Student: The target is probable molybdenum cofactor guanylyltransferase from Opitutae, possibly just one domain of it. The binder is an antibody Fv, with a heavy chain (HC) and a light chain (LC).
Target sequence: MPPTLPKGLLLVGGRSKRMGFDKATLEYEGKNQFQRAYELLKPFCQTTYLSVRKGQTLPETGLKAPILEDDYDEIGPLGGMLTAMSADPRSPWLVVACDLPFLTKTSLENLWQKRDADAIATAYKSSYDGLPEPLCAIYEPRALGKIKSLLVEENQRCPRKILMQTKPKLLEPLEPHALDNVNTLEEYKQAAAELSKASNS
Starting binder: VH: QVQLVESGGGLVKPGGSLRLSCAASGFTFSDYFMTWIRQAPGQGLEWVSYINNKSTDIYYADSVKGRFTISRDNAKNSLFLQMNSLRVEDTAVYYCARLSLSAAMTVWGQGTTVTVSS VL: DIQMTQSPSSLSASVGDRVTITCRASQSVEERLNWYQQKPGKAPKLLIYAADLLQSGVPSRFSGSGSGTDFTLTISSLQPEDFATYYCQQSLQYASTTFGQGTRLEIK

In silico complex, binder last:
């Protein structure tokens, strides 16, 4: 078969208990983070979907992204992943968490360029502990059955542990902070300030 | 500057052969997939061939299969199209183009003209 | 084999007009549709990629829309430099891509 680009899945259903609101709605440089992340993924994907939790309302932005509502109860990001991969089990999926405000075009280009279609997934190593970063990764079609098996047989709900058990292709990060996530208000203030400086250069 | 430059076009009789070259500069050639596109006089664009960065995936339009061979030499930043058994309908301007990682043709050469005539 | 059909084949318009060109794919190409502009004697120039993303350096009067099989290129207020031929191209199967037949936009 001719080669094709992955389908994109942007996980926007994450809620910060520490901040008390949806991380996807945080603004950087005047845009909601889910809008920023969608615009980053769209060039590299066949179609990019927003994965939302049941009942989630996103701010109106004019964004014309299709939505996939998570079919699962309380299994975290894995629910959105399984919902998407089950809807199209033949496509590879680029899965990206919304809370990565420093993610760049360069990091996504490298991920695609070094994709290993014979592996379960292609992912970066964390610059902090060397473990797989599961929510900025390309998951191959064969990953679906393996993820379902681990969920049913071992009650494994953690995407990082799934990657650790399944021999993914692991890449060295090009930009050590590109996959830094934002979980607290203090981290948000620091990230917003840092991105404001970068946009001026 | 990012640049692609085609060469090797000319006048040839039906049944003849030509070899087109495309010299790349200003970017890491070995990172990019490459294509040949042609345009007959007064006509639209027609895709001819594709090669990935490692020469492990190669595709041809049905109209040229078995007659044309795409190749690349990454050490010399060069793309090639060997055209055998040429026909009058192969008359066209031939462009090489760089396929972006977003699957768009963002860089094109100026084109080289191939004329197949008795 | 994904066939791309453009409409109209040619179009006459005046400076300041809003112009719409359409492209239909024989099967879904998702959002993988590009638009190119070509002036006589020159290589094509990318305008729009991924159905609606504007290439760097392209004026904002150009816009794209659509997904699946039906796509549109719009020029909101035609300028003198916009008289050219426009091509759509599917990039879902980027190793065996196909172009539409072209739409020639002429000054009225």
């Amino acid at each position: 078969m001719p080669p094709t680009l992955p389908k994109g899945l942007l996980l926007v259903g994450g809620r910060s208990k520490r901040m008390g609101f949806d991380k996807a709605t945080l603004e950087y440089e005047g845009k909601n983070q889910f809008q920023r992340a969608y615009e980053l993924l769209k060039p590299f994907c066949q179609t990019t979907y927003l994965s939302v939790r049941k009942g989630q309302t996103l701010p109106e932005t004019g964004l014309k992204a299709p939505i996939l509502e998570d079919d699962y109860d309380e299994i975290g990001p894995l629910g959105g992943m399984l919902t998407a991969m089950s809807a199209d089990p033949r496509s590879p999926w680029l899965v990206v968490a919304c809370d990565l405000p420093f993610l760049t075009k360069t990091s996504l280009e490298n991920l695609w360029q070094k994709r290993d279609a014979d592996a379960i997934a292609t992912a970066y190593k964390s610059s902090y502990d060397g473990l797989p970063e599961p929510l900025c990764a390309i998951y191959e079609p064969r990953a679906l059955g393996k993820i379902k098996s681990l969920l049913v047989e071992e009650n494994q709900r953690c995407p990082r542990k799934i990657l650790m058990q399944t021999k993914p292709k692991l890449l060295e990060p090009l930009e050590p902070h590109a996959l830094d996530n934002v979980n607290t208000l203090e981290e948000y203030k620091q990230a917003a300030a840092e991105l404001s400086k970068a946009s001026n250069s | 500057q990012v640049q692609l430059v085609e060469s090797g076009g000319g006048l040839v009789k039906p049944g003849g052969s030509l070899r087109l070259s495309c010299a790349a500069s200003g970017f890491t050639f070995s990172d990019y997939f490459m294509t040949w596109i042609r345009q007959a006089p007064g006509q639209g664009l027609e895709w001819v061939s594709y090669i990935n960065n490692k020469s492990t995936d190669i595709y041809y339009a049905d109209s040229v299969k078995g007659r044309f061979t795409i190749s690349r030499d990454n050490a010399k930043n060069s793309l090639f199209l060997q055209m055998n058994s040429l026909r009058v309908e192969d008359t066209a301007v031939y462009y090489c183009a760089r396929l972006s990682l977003s699957a768009a043709m963002t860089v094109w050469g100026q084109g080289t003209t191939v004329t197949v005539s008795s | 084999d994904i066939q791309m059909t453009q409409s109209p084949s040619s179009l006459s318009a005046s400076v300041g007009d809003r112009v719409t060109i359409t492209c239909r794919a024989s099967q879904s190409v998702e959002e993988r549709l590009n638009w190119y502009q070509q002036k006589p004697g020159k290589a094509p120039k990318l305008l729009i990629y991924a159905a609606d993303l504007l290439q760097s350096g392209v004026p904002s009067r150009f816009s794209g829309s659509g997904s699946g099989t039906d796509f549109t290129l719009t020029i909101s207020s035609l300028q003198p430099e916009d008289f050219a031929t426009y091509y759509c191209q599917q990039s879902l199967q980027y190793a065996s891509t196909t172009f539409g037949q072209g739409t020639r936009l002429e000054i009225k």
Where do they meet?

Tutor: Everything here is computed: both the complexes and the verdicts on binding come from models, not measurements, so whether any design really binds is unknown. Residues are counted straight along each chain. In the starting model, the LC covers the target's Lys42 to Thr47. LC Glu31 and Asp52 form salt bridges with Lys42, and the LC Arg32 side chain hydrogen-bonds to the backbone of Lys42, Pro43 and Cys45. LC Tyr94 and HC Tyr59 lie on the target's proline-rich N-terminus, while HC Leu101 meets Glu109 on a helix.

Student: The first design carries HC Asp57Glu, HC Met105Leu, HC Thr106Ser and LC Leu33Val. None of the old residues has a steady target contact. Does predicted binding rise?

Tutor: Yes, it is predicted to rise, so this becomes the current lead. Glu57 only grazes the target's Pro3, and the other three new residues still touch nothing. Elsewhere, HC Leu99 now packs against Trp112, and LC Leu92 gains a backbone hydrogen bond with Leu5. The four substitutions came together, so none can take the credit.

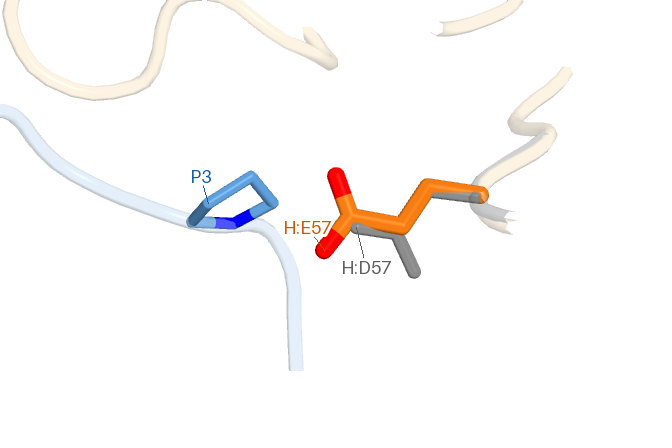
HC Asp57Glu near the target's Pro3, with the old side chain in gray, the new one in orange and target residues in blue. These views use one predicted model apiece and draw its polar contacts as dashes; some don't hold up in repeat predictions, and the text doesn't count them.

Student: Next is HC Leu101Gly alone. Leu101 hydrogen-bonds to Glu109 through its backbone. Does the substitution weaken or strengthen the predicted association?

Tutor: It strengthens it, and the glycine design is the new lead. Gly101 keeps the backbone hydrogen bond. HC Ala103 now packs on Leu5, though HC Asp31 loses a salt bridge with Lys114. Probably the leucine side chain was not needed here, and a small residue fits better.

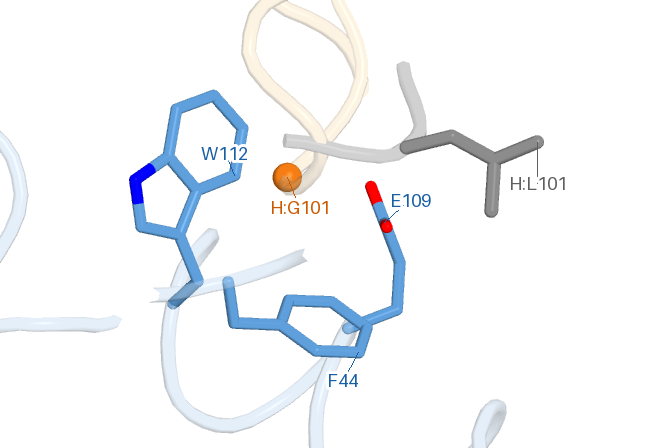
HC Leu101Gly, with the target's Phe44, Glu109 and Trp112.

Student: Now HC Gly101Leu, HC Ser106Thr, LC Val33Leu and LC Ser96Ala together. Gly101 has its backbone bond to Glu109, LC Ser96 packs on Pro2, and the other two touch nothing. Is this predicted to be a stronger binder than the current lead, or a weaker one?

Tutor: A weaker one, so the lead stays. Leu101 packs on Glu109 but loses the backbone bond, while Ala96 still rests on Pro2. HC Asn53 also loses its hydrogen bond to the backbone of Gln113. Restoring bulk at HC 101 may contribute, but the mixture can't isolate it.

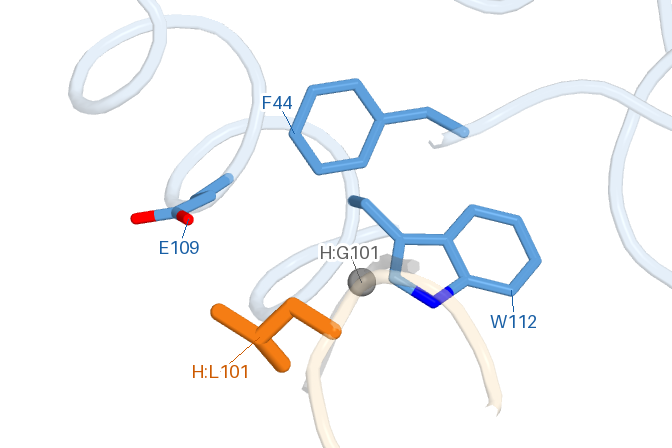
HC Gly101Leu, with the target's Phe44, Glu109 and Trp112.

Student: What about LC Arg32Ile with LC Tyr94Gln? Arg32 holds the backbone of Lys42, Pro43 and Cys45, and Tyr94 packs on Pro3, Thr4, Leu5 and Trp112. Does predicted binding rise?

Tutor: No, it falls, and by a lot. The model can't place the new residues reliably, so their contacts are unknown. Isoleucine cannot make arginine's side-chain hydrogen bonds, and glutamine lacks tyrosine's aromatic ring. Either loss could matter.

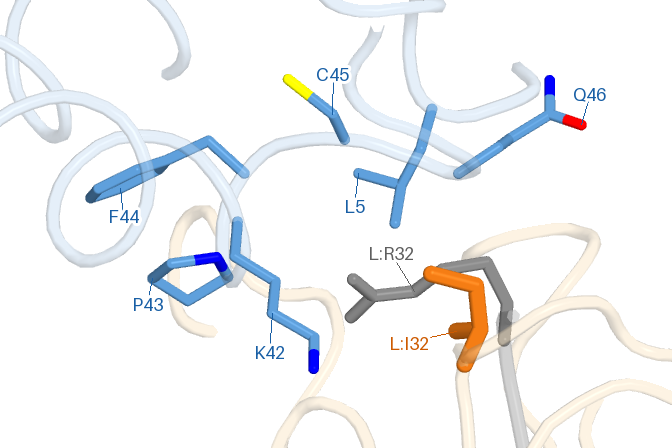
LC Arg32Ile, with the target's Leu5, Lys42, Pro43, Phe44, Cys45 and Gln46.

Student: The next design pairs HC Ala103Phe with LC Asp52Tyr. Ala103 packs on Leu5, and Asp52 has its salt bridge with Lys42. Is the association weakened or strengthened?

Tutor: Weakened, with a large predicted drop. Again there is no dependable pose to read. Tyrosine has no negative charge to offer Lys42, and phenylalanine is much bulkier than alanine, but the pair doesn't show which hurts more.

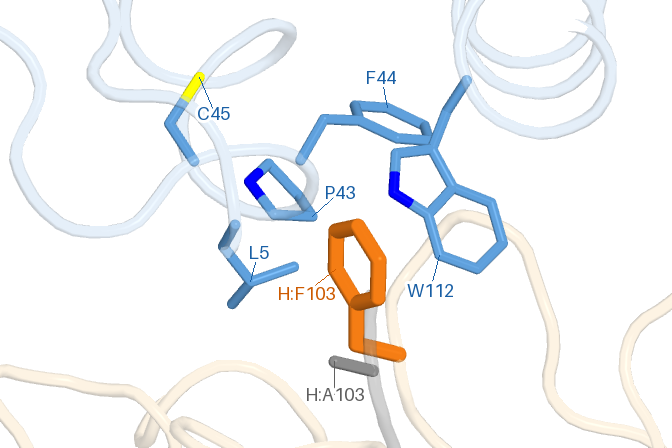
HC Ala103Phe, with the target's Leu5, Pro43, Phe44, Cys45 and Trp112.

Student: LC Val33Leu is tried alone. Val33 touches nothing on the target. Stronger or weaker than the current lead?

Tutor: Weaker, by prediction. Leu33 has no target contact either, and LC Arg32 even gains packing on Cys45. The contacts don't explain the result. It does isolate a preference for valine over leucine in this lead.

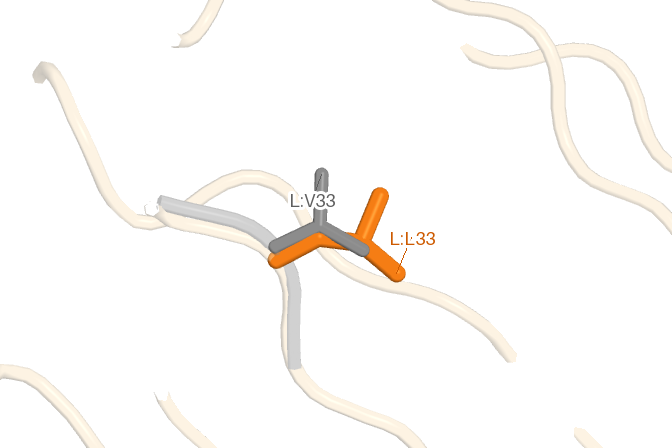
LC Val33Leu, with no target residue close enough to be drawn.

Student: Then HC Phe33Met and HC Tyr59Asp. Phe33 packs on Trp112 and Gln113, Tyr59 on Pro2 and Pro3. Does predicted binding rise?

Tutor: No, it falls. Met33 keeps Phe33's packing and adds a backbone hydrogen bond to Gln113, but Asp59 has no steady contact. HC Asp31 regains its salt bridge with Lys114, while the Asn53 bond disappears. Losing tyrosine's ring beside the prolines is a plausible cause, though the two changes are not separated.

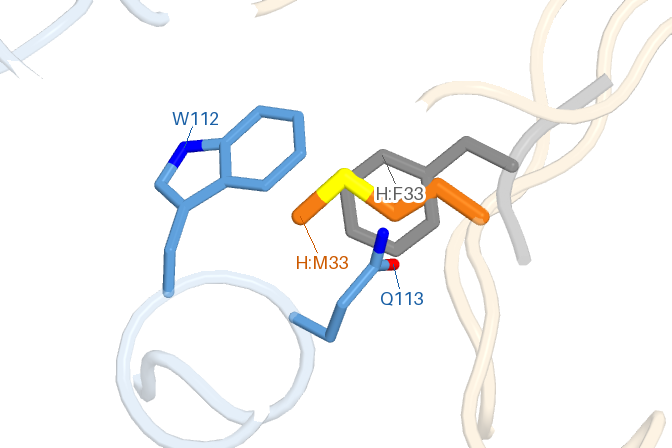
HC Phe33Met, with the target's Trp112 and Gln113.

Student: HC Phe33Gly comes with LC Leu53Tyr. Phe33 has the same packing as before, and Leu53 lies on Lys42 and Pro43. Is the association weakened or strengthened?

Tutor: It is weakened, and the predicted loss is large. Gly33 makes a backbone hydrogen bond to Gln113 but no longer packs on Trp112. Tyr53 keeps its old contacts and adds a side-chain hydrogen bond to the backbone of Glu39. The missing aromatic side chain at HC 33 is one likely reason, but the test is a joint one.

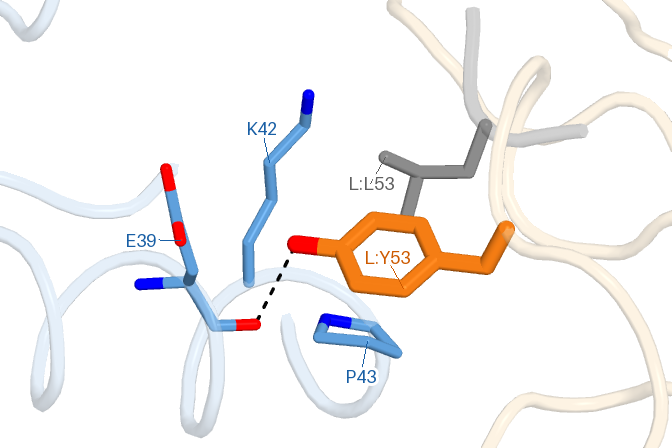
LC Leu53Tyr, with the target's Glu39, Lys42 and Pro43.

Student: Four at once: HC Tyr59Met, HC Gly101Trp, HC Ser102Tyr and LC Gln93Ser. Tyr59 and Gly101 have their usual contacts, Ser102 packs on Pro43, and Gln93 lightly meets Pro3 and Thr4. Which is this, a stronger binder or a weaker one?

Tutor: A far weaker one, as predicted, with no trustworthy placement for the new residues. Two large aromatics replacing small neighbors may crowd the interface, but no single substitution can be blamed.

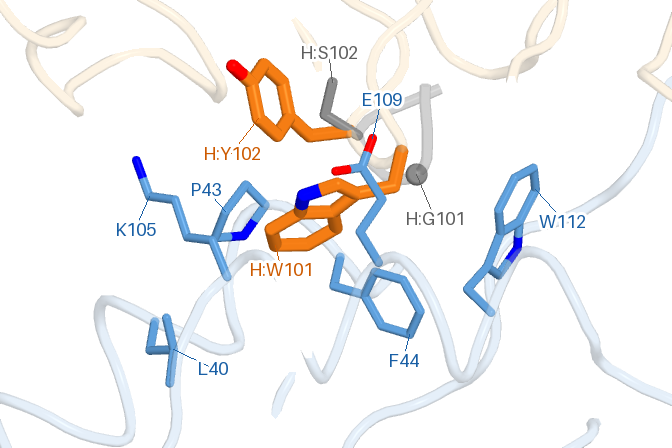
HC Gly101Trp and HC Ser102Tyr, with the target's Leu40, Pro43, Phe44, Lys105, Glu109 and Trp112.

Student: HC Leu105Asp is tested alone, at a position that touches nothing. Does predicted binding rise?

Tutor: No, it stays about flat, and the lead is unchanged. Asp105 sits near Glu109, where like charges should repel. HC Ser100 gains a hydrogen bond to Glu109 and Asp31 one salt bridge with Lys114, but Leu99 and Ala103 lose their packing. Those gains and losses may offset each other.

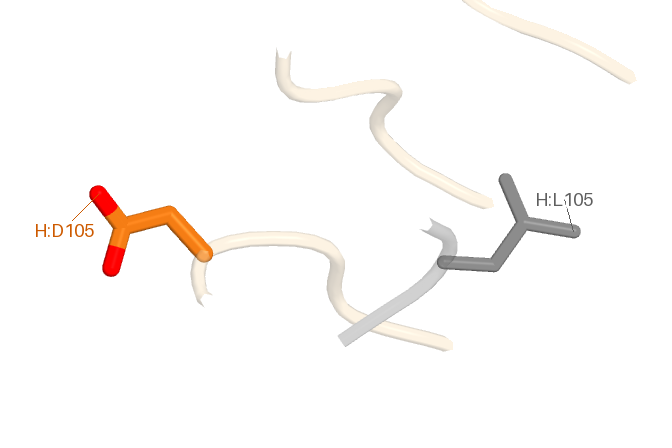
HC Leu105Asp, with no target residue close enough to be drawn.

Student: The same HC Leu105Asp now comes with HC Ser106Thr. Neither old residue has a steady contact. Weakened or strengthened?

Tutor: Strengthened, by prediction, and this is the new lead. HC Asp105 now forms a salt bridge with the target's Lys105, its opposite charge, while Thr106 touches nothing. The Ser100 and Asp31 gains appear here too, and HC Tyr59 reaches Met1. Aspartate alone was flat, so the benefit shows only with the pair.

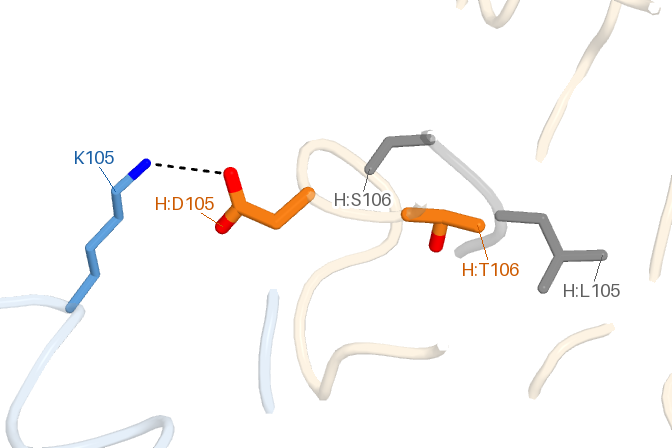
HC Leu105Asp and HC Ser106Thr, with the target's Lys105.

Student: Next are HC Tyr32Trp, HC Ser100Ile, HC Ser102Asn and LC Tyr94Asp. Tyr32 brushes Glu109 and Gln113, Ser100 hydrogen-bonds to Glu109, Ser102 packs on Phe44, and Tyr94 lies on Pro3, Thr4, Leu5 and Trp112. Stronger or weaker than the lead?

Tutor: Much weaker, the model predicts, and it settles on no reliable pose. Isoleucine can't replace serine's side-chain hydrogen bond, and aspartate lacks tyrosine's ring. Both are candidates, neither is proven.

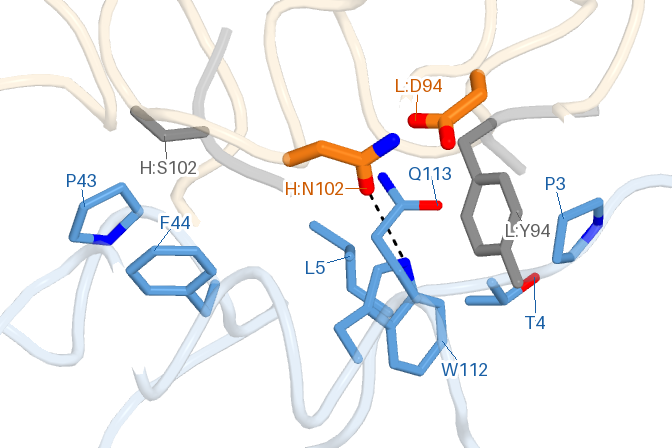
LC Tyr94Asp and HC Ser102Asn, with the target's Pro3, Thr4, Leu5, Pro43, Phe44, Trp112 and Gln113.

Student: LC Leu53Gln is a single substitution. Leu53 packs on Lys42 and Pro43. Does predicted binding rise?

Tutor: No, it stays about level, so the lead is kept. Gln53 still packs on Lys42 but leaves Pro43, which HC Ser102 now meets. Tyr59 loses Met1. Glutamine's polar but fairly long side chain seems adequate beside a lysine.

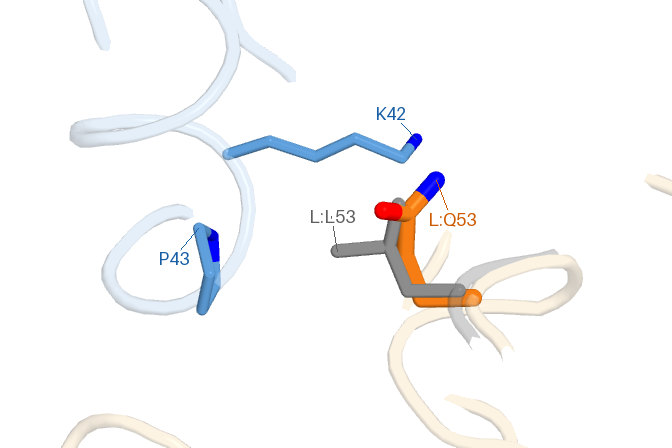
LC Leu53Gln, with the target's Lys42 and Pro43.

Student: HC Ser100Phe joins LC Leu92Ile. Ser100 has its bond to Glu109; Leu92 packs on Thr4 and Gln46 and shares a backbone hydrogen bond with Leu5. Is the association weakened or strengthened?

Tutor: Weakened, with a large predicted loss. Phe100 packs on Glu109 without the hydrogen bond, and Ile92 keeps only Gln46. A nonpolar ring is a poor partner for an acid, which may be part of it.

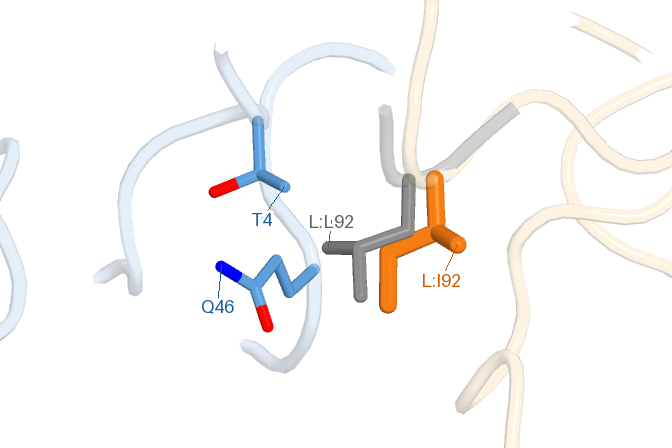
LC Leu92Ile, with the target's Thr4 and Gln46.

Student: Last, HC Tyr32Phe and HC Leu99Gly. Tyr32 grazes Glu109 and Gln113; Leu99 grazes Glu109 and Trp112. Stronger or weaker?

Tutor: Weaker, by prediction. Phe32 packs on Gln113, and Gly99 makes a backbone hydrogen bond to it. But HC Asp105 loses Lys105 and ends up near Glu109, and the Asn53 bond goes. Swapping an attraction for a repulsion fits the drop, though the pair leaves the cause shared.

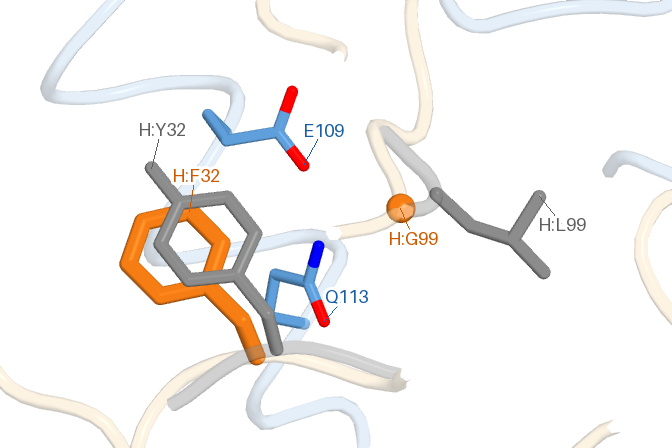
HC Leu99Gly and HC Tyr32Phe, with the target's Glu109 and Gln113.

Student: So which design finishes best?

Tutor: The one with HC Asp105 and Thr106. Against the start it carries HC Asp57Glu, HC Leu101Gly, HC Met105Asp and LC Leu33Val, with HC 106 back to threonine. It is predicted to bind far better than the start.
Final binder: VH: QVQLVESGGGLVKPGGSLRLSCAASGFTFSDYFMTWIRQAPGQGLEWVSYINNKSTEIYYADSVKGRFTISRDNAKNSLFLQMNSLRVEDTAVYYCARLSGSAADTVWGQGTTVTVSS VL: DIQMTQSPSSLSASVGDRVTITCRASQSVEERVNWYQQKPGKAPKLLIYAADLLQSGVPSRFSGSGSGTDFTLTISSLQPEDFATYYCQQSLQYASTTFGQGTRLEIK

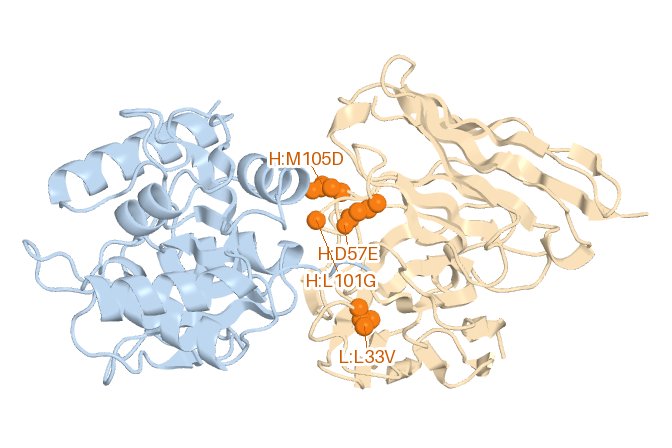
The whole final complex, target in pale blue and binder in pale orange, with the side chains that differ from the start as orange spheres.

Student: What does this target want from a binder?

Tutor: The predictions favor acids facing its lysines: LC Glu31 and Asp52 at Lys42, HC Asp31 at Lys114, and HC Asp105 at Lys105, the last shown to help only alongside Thr106. They favor LC Arg32 for the backbone around Lys42 to Cys45, and aromatics at LC 94 and HC 59 for the N-terminus and at HC 33 for Trp112. Near Glu109, they favor a small residue at HC 101 and a polar one at HC 100. LC 53 tolerates leucine or glutamine, and LC 33 prefers valine to leucine for reasons the contacts don't show.

What to avoid is bulk at HC 101 to 103, negative charge drifting toward Glu109, and loss of the arginine or the aromatics. Only glycine at HC 101 and the LC 33 and LC 53 comparisons rest on single substitutions with a clear reading; most of the other warnings come from combined changes and stay tentative.